Reading a minibinder interface, step by step

The target is a bacterial transcriptional activator domain-containing protein from an unclassified Limnohabitans, or possibly one domain of it.

Target sequence: MIAGVNLQEQTMPQAAAISRYPSELSEIPLQLNAEVASPSQVREWVAELFEKNHINLAVALAESGLALYPDSEDVLVISALVSEVQQDWPRSIEILEHLIEVQAGNTPAEVWHHLARTLRCDGQYPRAHAVAQQALQRHPGSAELMAMVQELSNTYPN

Starting binder, 85 residues: RRRKRRFRRQFRRLKRAIRKVFKVVGSDDLDELEDYIDELDEKLDEAAERLDDDDDDDDEDKAEEILEIMFIVVMALIQPFLQSQ

Modelled complex:
């Protein structure tokens, strides 16, 4: 068979394939498919599952990717979005804060805006305001951050 | 050790993901898969316990291999839905 295609990807052999996994640690189930999905592949497939309205599968794959690739920007970004769609604001915030940590001072305005928006959704208005203001200092040309700061000032005037 | 707690957390997340997928796909082989997962859990415990006493390379590799196997189980269950579009 050509290396990029295996017969199991072209069929629906679910239960039988799983029951073949042996108890031996050194025997890798990848013999059924010799590939582990890369972080970028995880991100693409999670997005595809969402697009096809397989929400619960998308959530499961995102959690699996995060478990395997806890420091991958691709996996952190898609996992934060999945958590936000599920309205699990605390989870999304945790993931976004870790993403910022991984980006080591190179966090783009879009990620800061995402964190501020999620904090706002979670009702953490003082933190959302502080995050947006600090991020705007780093990204003074960001229309998104500027709008967020203005909106938060109106919503949380104190 | 923090690496031991990290591997245990990662395993539990993968186990939960597998169960969530099973709810969607409705497979009859859940008991066999649960037995296999319990066996992997035991193997992970053995590898994690040795991380404190040993050269970390071999035991860490075993723990990561177990996590990869758990991930592959998730992928094997989900792949038909990606192929079917």
């Amino acid at each position: 068979m050509i290396a990029g295609v295996n017969l199991q990807e072209q069929t629906m052999p679910q239960a039988a394939a799983i029951s073949r996994y042996p108890s031996e640690l050194s025997e890798i189930p990848l013999q059924l498919n010799a590939e582990v999905a890369s972080p970028s592949q995880v991100r693409e497939w999670v997005a595809e599952l969402f697009e096809k309205n397989h929400i619960n599968l998308a959530v499961a794959l995102a959690e699996s990717g995060l478990a395997l690739y806890p420091d991958s920007e691709d996996v952190l970004v898609i996992s934060a979005l999945v958590s936000e769609v599920q309205q699990d604001w605390p989870r999304s915030i945790e993931i976004l804060e870790h993403l910022i940590e991984v980006q080591a001072g190179n966090t783009p305005a879009e990620v800061w805006h995402h964190l501020a928006r999620t904090l706002r959704c979670d009702g953490q208005y003082p933190r959302a305001h502080a995050v947006a203001q600090q991020a705007l200092q780093r990204h003074p040309g960001s229309a998104e951050l500027m709008a967020m700061v203005q909106e938060l000032s109106n919503t949380y005037p104190n | 050790r923090r690496r031991k707690r990290r591997f245990r957390r990662q395993f539990r997340r993968l186990k939960r993901a597998i169960r969530k997928v099973f709810k969607v796909v409705g497979s009859d082989d859940l008991d066999e898969l649960e037995d296999y997962i319990d066996e992997l859990d035991e193997k992970l415990d053995e590898a994690a316990e040795r991380l404190d006493d040993d050269d970390d390379d071999d035991d860490e590799d075993k723990a990561e291999e177990i996590l990869e196997i758990m991930f592959i189980v998730v992928m094997a269950l989900i792949q038909p839905f990606l192929q079917s579009q």

The site is mostly helical and largely nonpolar, including target W45, L49, L57, L61, A67 and L68. The binder meets it with helices 1 and 3. Every structure and outcome here is a computer prediction, with no laboratory measurement behind it.

Each step modifies the best design so far and is compared with it, and only improvements carry forward. Replacements come in groups and the binder tends to resettle, so explanations are inferences.

Problem: Step 1 makes Q10R, A48L and I69K. Binder Q10, in helix 1, hydrogen bonds to target A67's backbone, while the other two contribute little contact. True or false: predicted binding changes very little?

Solution: False; it improves, and all three replacements stay. R10 bonds to the backbones of target A67 and L68 and rests against P70. Arginine's reach and multiple hydrogen bond donors plausibly suit this helix end. L48 and K69 make no lasting contact.

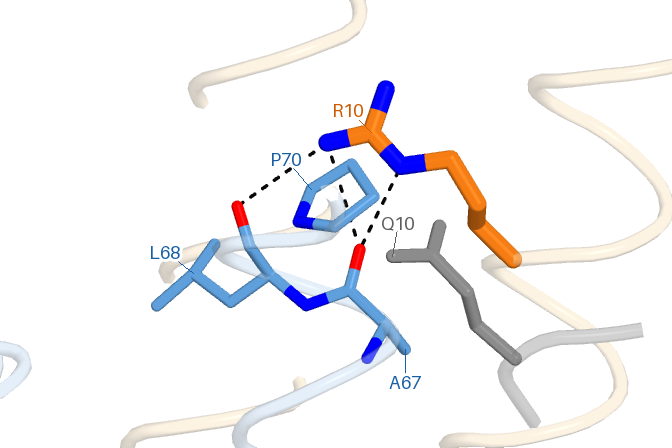
Q10R beside target A67, L68 and P70, with the old side chain gray, the new one orange and target residues blue. Here and below, any dashes link polar atoms that lie close in one sampled model; the discussion ignores those that don't recur across predictions.

Problem: Step 2 tries R10I, R13Y, G26I and S84T. Binder R10 holds those backbone bonds, R13 lies near the similarly charged target R91, G26 is free and S84 grazes target W45. Would this strengthen the modelled grip?

Solution: No, it weakens it greatly. Y13 leans on target A67, but I10 only brushes that residue. Isoleucine's side chain cannot hydrogen bond, which likely matters here.

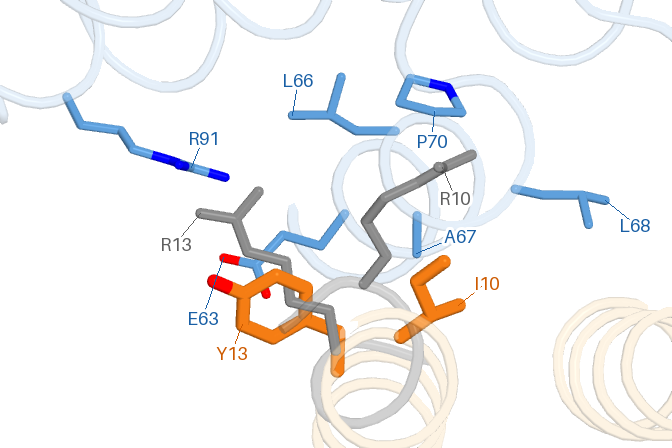
R10I and R13Y near target A67, L68, P70 and R91.

Problem: Step 3 changes helix 3 with I72N, M75V, P80M and F81Y. In order, the old residues touch target L30, A34 and V36; W45; Y21; and K52, H54 and L57. How does this rate for predicted binding?

Solution: Beneficial, most likely, and all four carry forward. N72 hydrogen bonds to target L32's backbone, V75 and Y81 keep target W45 and L57 respectively, and M80 sits free. The new bond may help, as may removing proline from a helix.

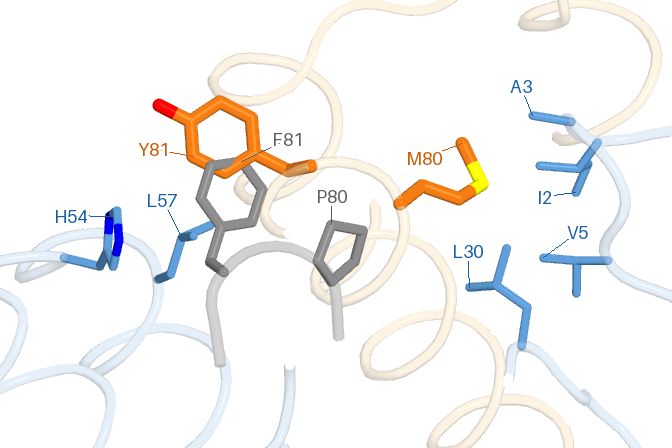
F81Y and P80M near target L30, H54 and L57, with the old binder overlaid on the new pose.

Problem: Step 4 brings R10V, L14F and V74L. Binder R10 grips the target backbone, L14 lies against target S64 and A67, and V74 meets S64. Is this variant a stronger predicted binder?

Solution: No, it is far weaker. V10 touches target A67 without hydrogen bonding, F14 keeps only S64, and L74 moves to L61. Binder R6 also loses a salt bridge to target D71. Losing R10 is again suspect, though the two enlarged side chains may fit poorly too.

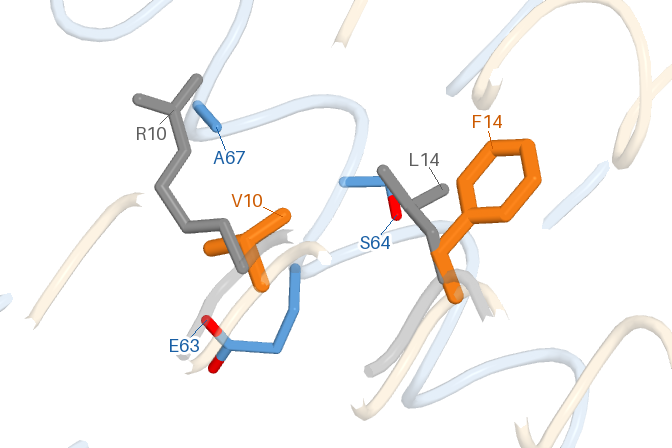
R10V and L14F near target E63, S64 and A67, with the old binder overlaid on the new pose.

Problem: Step 5 introduces L14R, E68P, Q79G and M80K. Binder L14 covers target S64 and A67, E68 touches target V36 and L68, and the others are free. True or false: modelled binding hardly changes?

Solution: False; it deteriorates sharply. R14 retains only target A67, and binder R10 loses one backbone bond. Binder P68 keeps its neighbors, but proline and glycine could destabilize helix 3, while arginine may suit L14's snug spot badly.

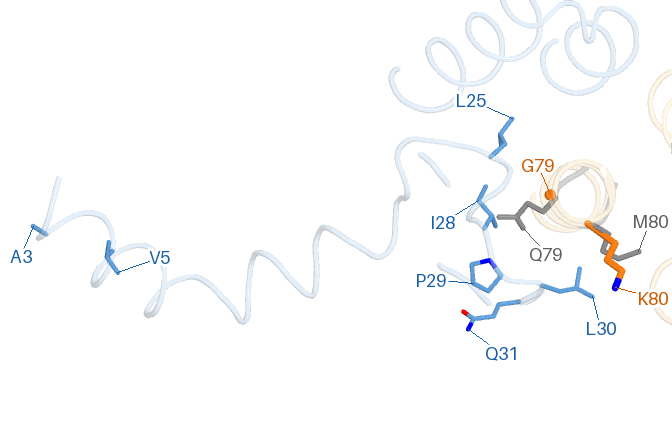
Q79G and M80K with target L25, I28, P29 and L30.

Problem: Step 6 makes K62Q, E64I, E68Q and A76K, all in helix 3. Only E68 consistently touches the target, at V36 and L68. Would the predicted grip tighten?

Solution: No, it stays roughly where it was. Q68 keeps both contacts and I64 skims target L68, suggesting that binder position 68 needs no negative charge.

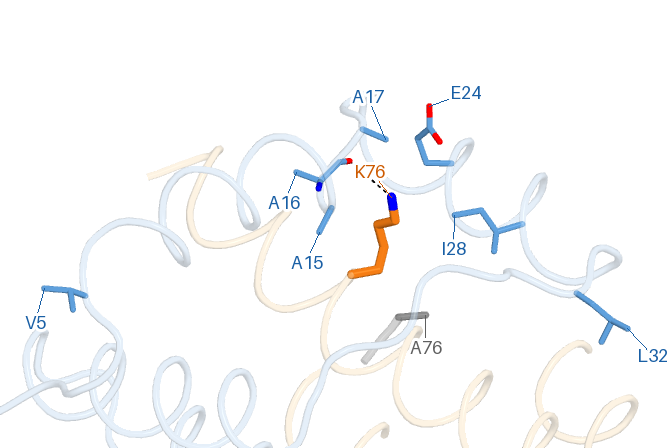
A76K with target E24, I28 and L32.

Problem: Step 7 tries R6H, E32R and K69R. Binder R6 forms a salt bridge with target D71, and the other two have no regular partner. How does this rate for expected binding?

Solution: Neutral, most likely. H6 gives up the bridge, while R32 and R69 only graze the target. That charge pair appears dispensable, perhaps because water competes for it.

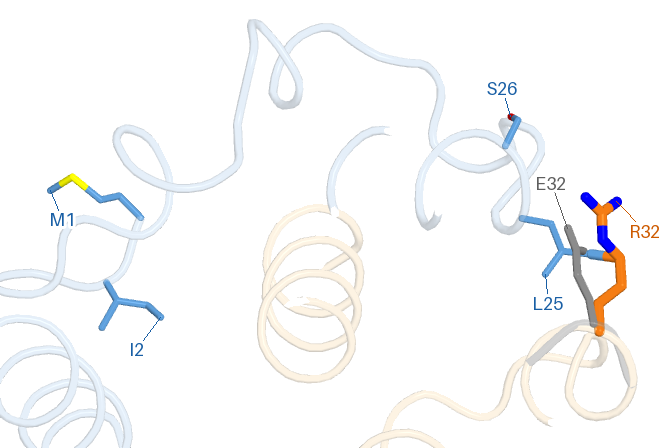
E32R near target L25 and S26.

Problem: Step 8 applies E32D and L51F in helix 2, plus Q79E in helix 3. None of the old residues holds the target. Is the variant predicted to bind more strongly?

Solution: No, about equally. D32 and E79 make glancing contacts outside the main site and F51 makes none, probably too little to matter.

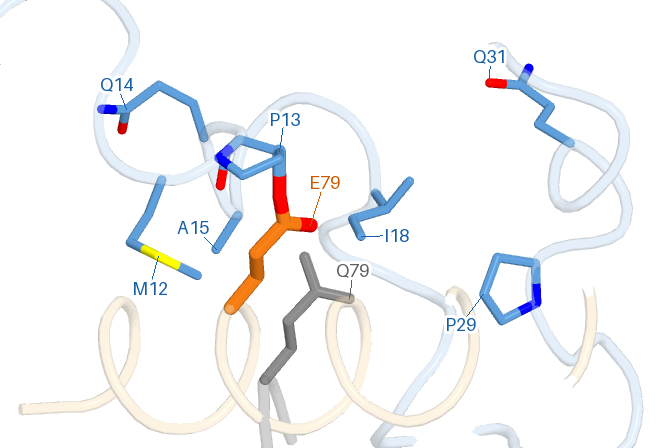
Q79E near target M12, P13 and A15.

Problem: Step 9 makes R13V, V21Q and M80L. Binder R13 pairs with target E63 but sits near R91, V21 touches target L57, and M80 is free. True or false: computed binding changes very little?

Solution: True. V13 settles against target A67, while Q21 and L80 touch the target only lightly. Losing attraction and repulsion together at position 13 may roughly cancel out.

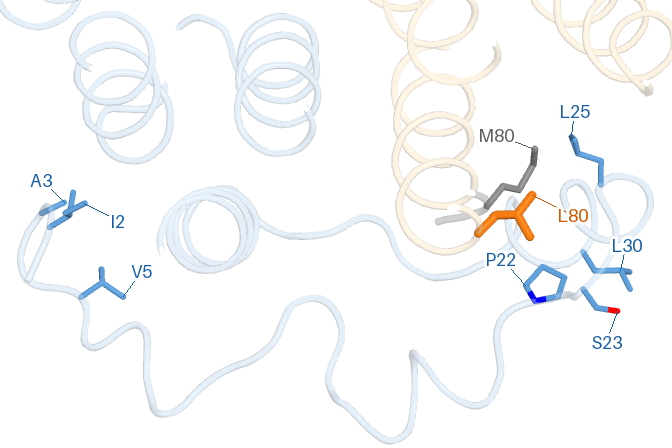
M80L near target P22, L25 and L30.

Problem: Step 10 tests L33N, Y36F and L82E. The first two sit unengaged in helix 2, while binder L82 rests on target H54. Would this strengthen the predicted hold?

Solution: No, it weakens it. E82 trades H54 for a salt bridge with target K52, F36 meets target P22 and I28, and N33 brushes Y21. The charge pair may be a poor substitute for leucine's nonpolar contact, though the helix 2 changes could also be responsible.

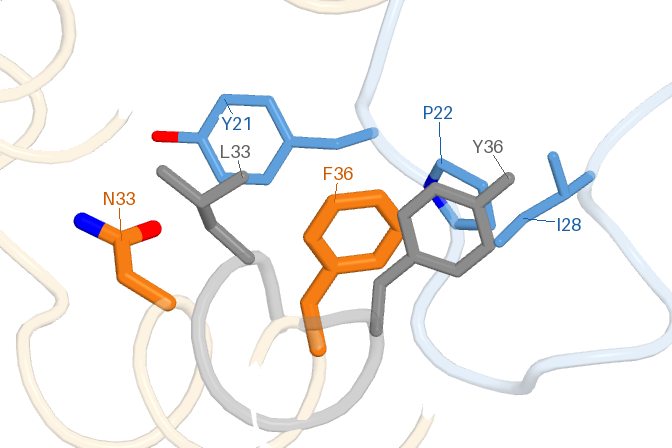
Y36F and L33N near target Y21, P22 and I28, with the old binder overlaid on the new pose.

Problem: Step 11 combines R13Y, Y36M and Q79Y. Of the old residues, only R13 engages the target, near E63 and R91. How does this rate for modelled binding?

Solution: Neutral, most likely. Y13 skims target A67, M36 reaches target I28, P29 and L32, and Y79 meets target M12 and Y21, with no net gain. Tolerance of R13Y here adds to the suspicion of R10I in step 2.

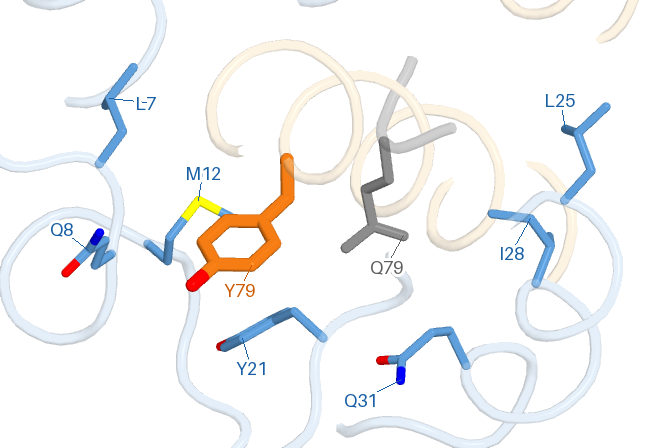
Q79Y near target M12, Y21 and L25.

Problem: Step 12 makes V25I, L33F and Q79W. Binder V25 grazes target L57, and the others are free. Is this a stronger binder in the prediction?

Solution: No, it is equivalent. I25 loses touch, F33 meets target I28 and P29, and W79 meets I18 and Y21. Extra contact with the target's N-terminal stretch again brings no benefit, perhaps because that stretch is mobile.

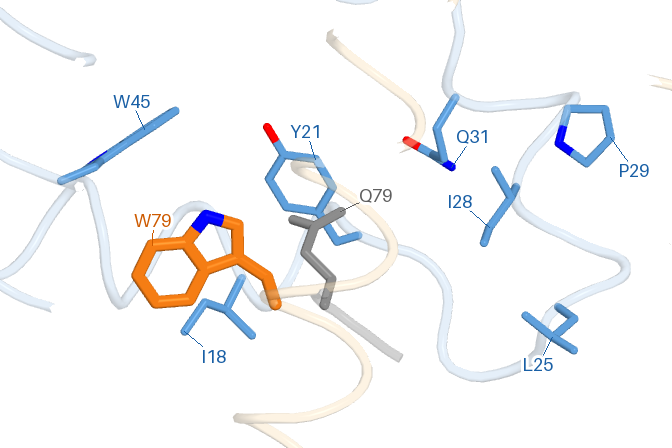
Q79W near target I18, Y21 and L25.

Problem: Step 13 tries V21M, V74S, I78F and Q83S. Binder V21 touches target L57, V74 touches S64, I78 spans L49, L57 and L61, and Q83 is free. True or false: expected binding barely moves?

Solution: True. M21 adds target A60 and L61, F78 adds W45, and S74 hydrogen bonds to S64. The patch seems to accept larger nonpolar groups, but the contacts do not explain why nothing is gained.

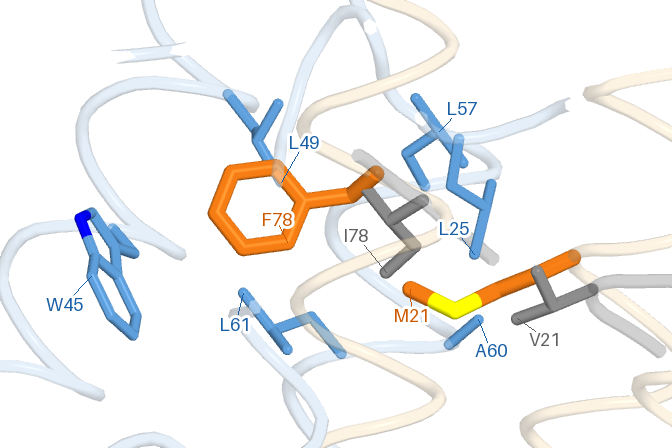
I78F and V21M against target W45, L49, L57, A60 and L61.

Problem: Step 14 brings D29W, E32L, N72L and Q83I. Only binder N72 has a lasting contact, including its bond to target L32's backbone. Would the computed grip strengthen?

Solution: No, it weakens. L72 touches target L32 and V36 but cannot make that bond, which may explain the decline. The other three add exposed nonpolar surface without finding partners.

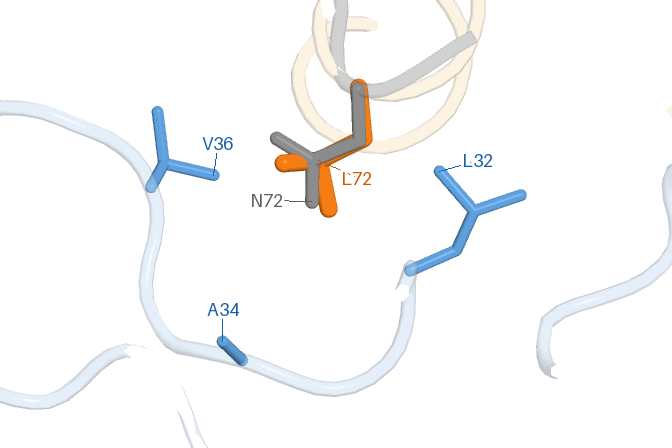
N72L beside target L32, A34 and V36.

Problem: Step 15 makes L14H, F71M, I78F and L82K. Binder F71 nestles among target V36, V42, L61, S64, G65 and L68. Binder L14 covers target S64 and A67, I78 spans three leucines, and L82 meets H54. How does this rate for predicted binding?

Solution: Very harmful, most likely. No reliable bound arrangement emerges, so new contacts cannot be read. I78F was tolerated in step 13, which points toward losing the F71 ring, the two leucines, or some combination.

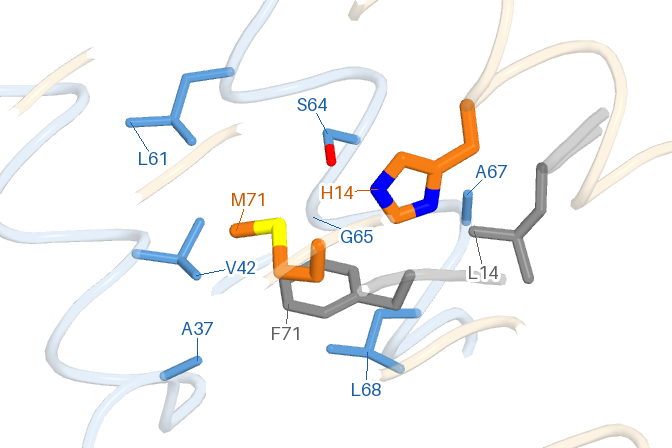
F71M and L14H with target V42, L61, S64, A67 and L68.

The best design overall comes from step 3 and carries Q10R, A48L, I69K, I72N, M75V, P80M and F81Y. Its predicted binding is far better than the starting binder's, and its interface is modelled with confidence.

Final sequence: RRRKRRFRRRFRRLKRAIRKVFKVVGSDDLDELEDYIDELDEKLDEALERLDDDDDDDDEDKAEEILEKMFNVVVALIQMYLQSQ

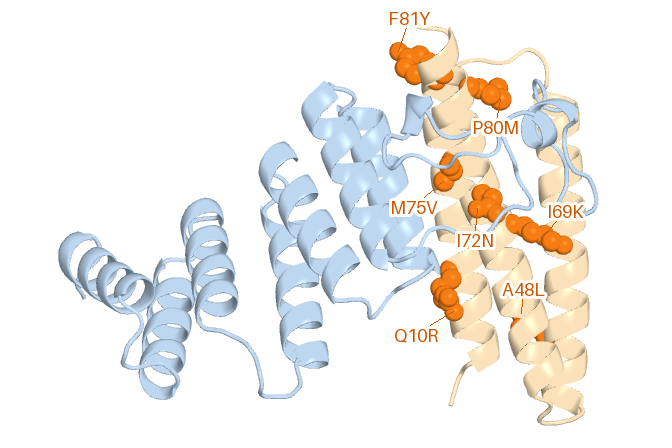
The final complex, with the target pale blue, the binder pale orange and side chains that differ from the start as orange spheres.

The predictions favor a nonpolar center flanked by hydrogen bonds to the target's backbone. In the center, binder F71 lies between target V42, L61 and L68, a sizable nonpolar residue at 78 covers the target's leucines, and V75 and Y81 meet target W45 and L57. Leucine looks preferable at binder positions 14 and 82. On the flanks, the favored residues are arginine at 10, reaching target A67 and L68, and asparagine at 72, reaching target L32.

Binder positions 6, 13, 21 and 79 look permissive, and added contact with the target's N-terminal stretch earns no predicted gain. Although no replacement was tested alone, the predictions argue against nonpolar residues at 10 or 72, charges at 14 or 82, and helix breakers in helix 3.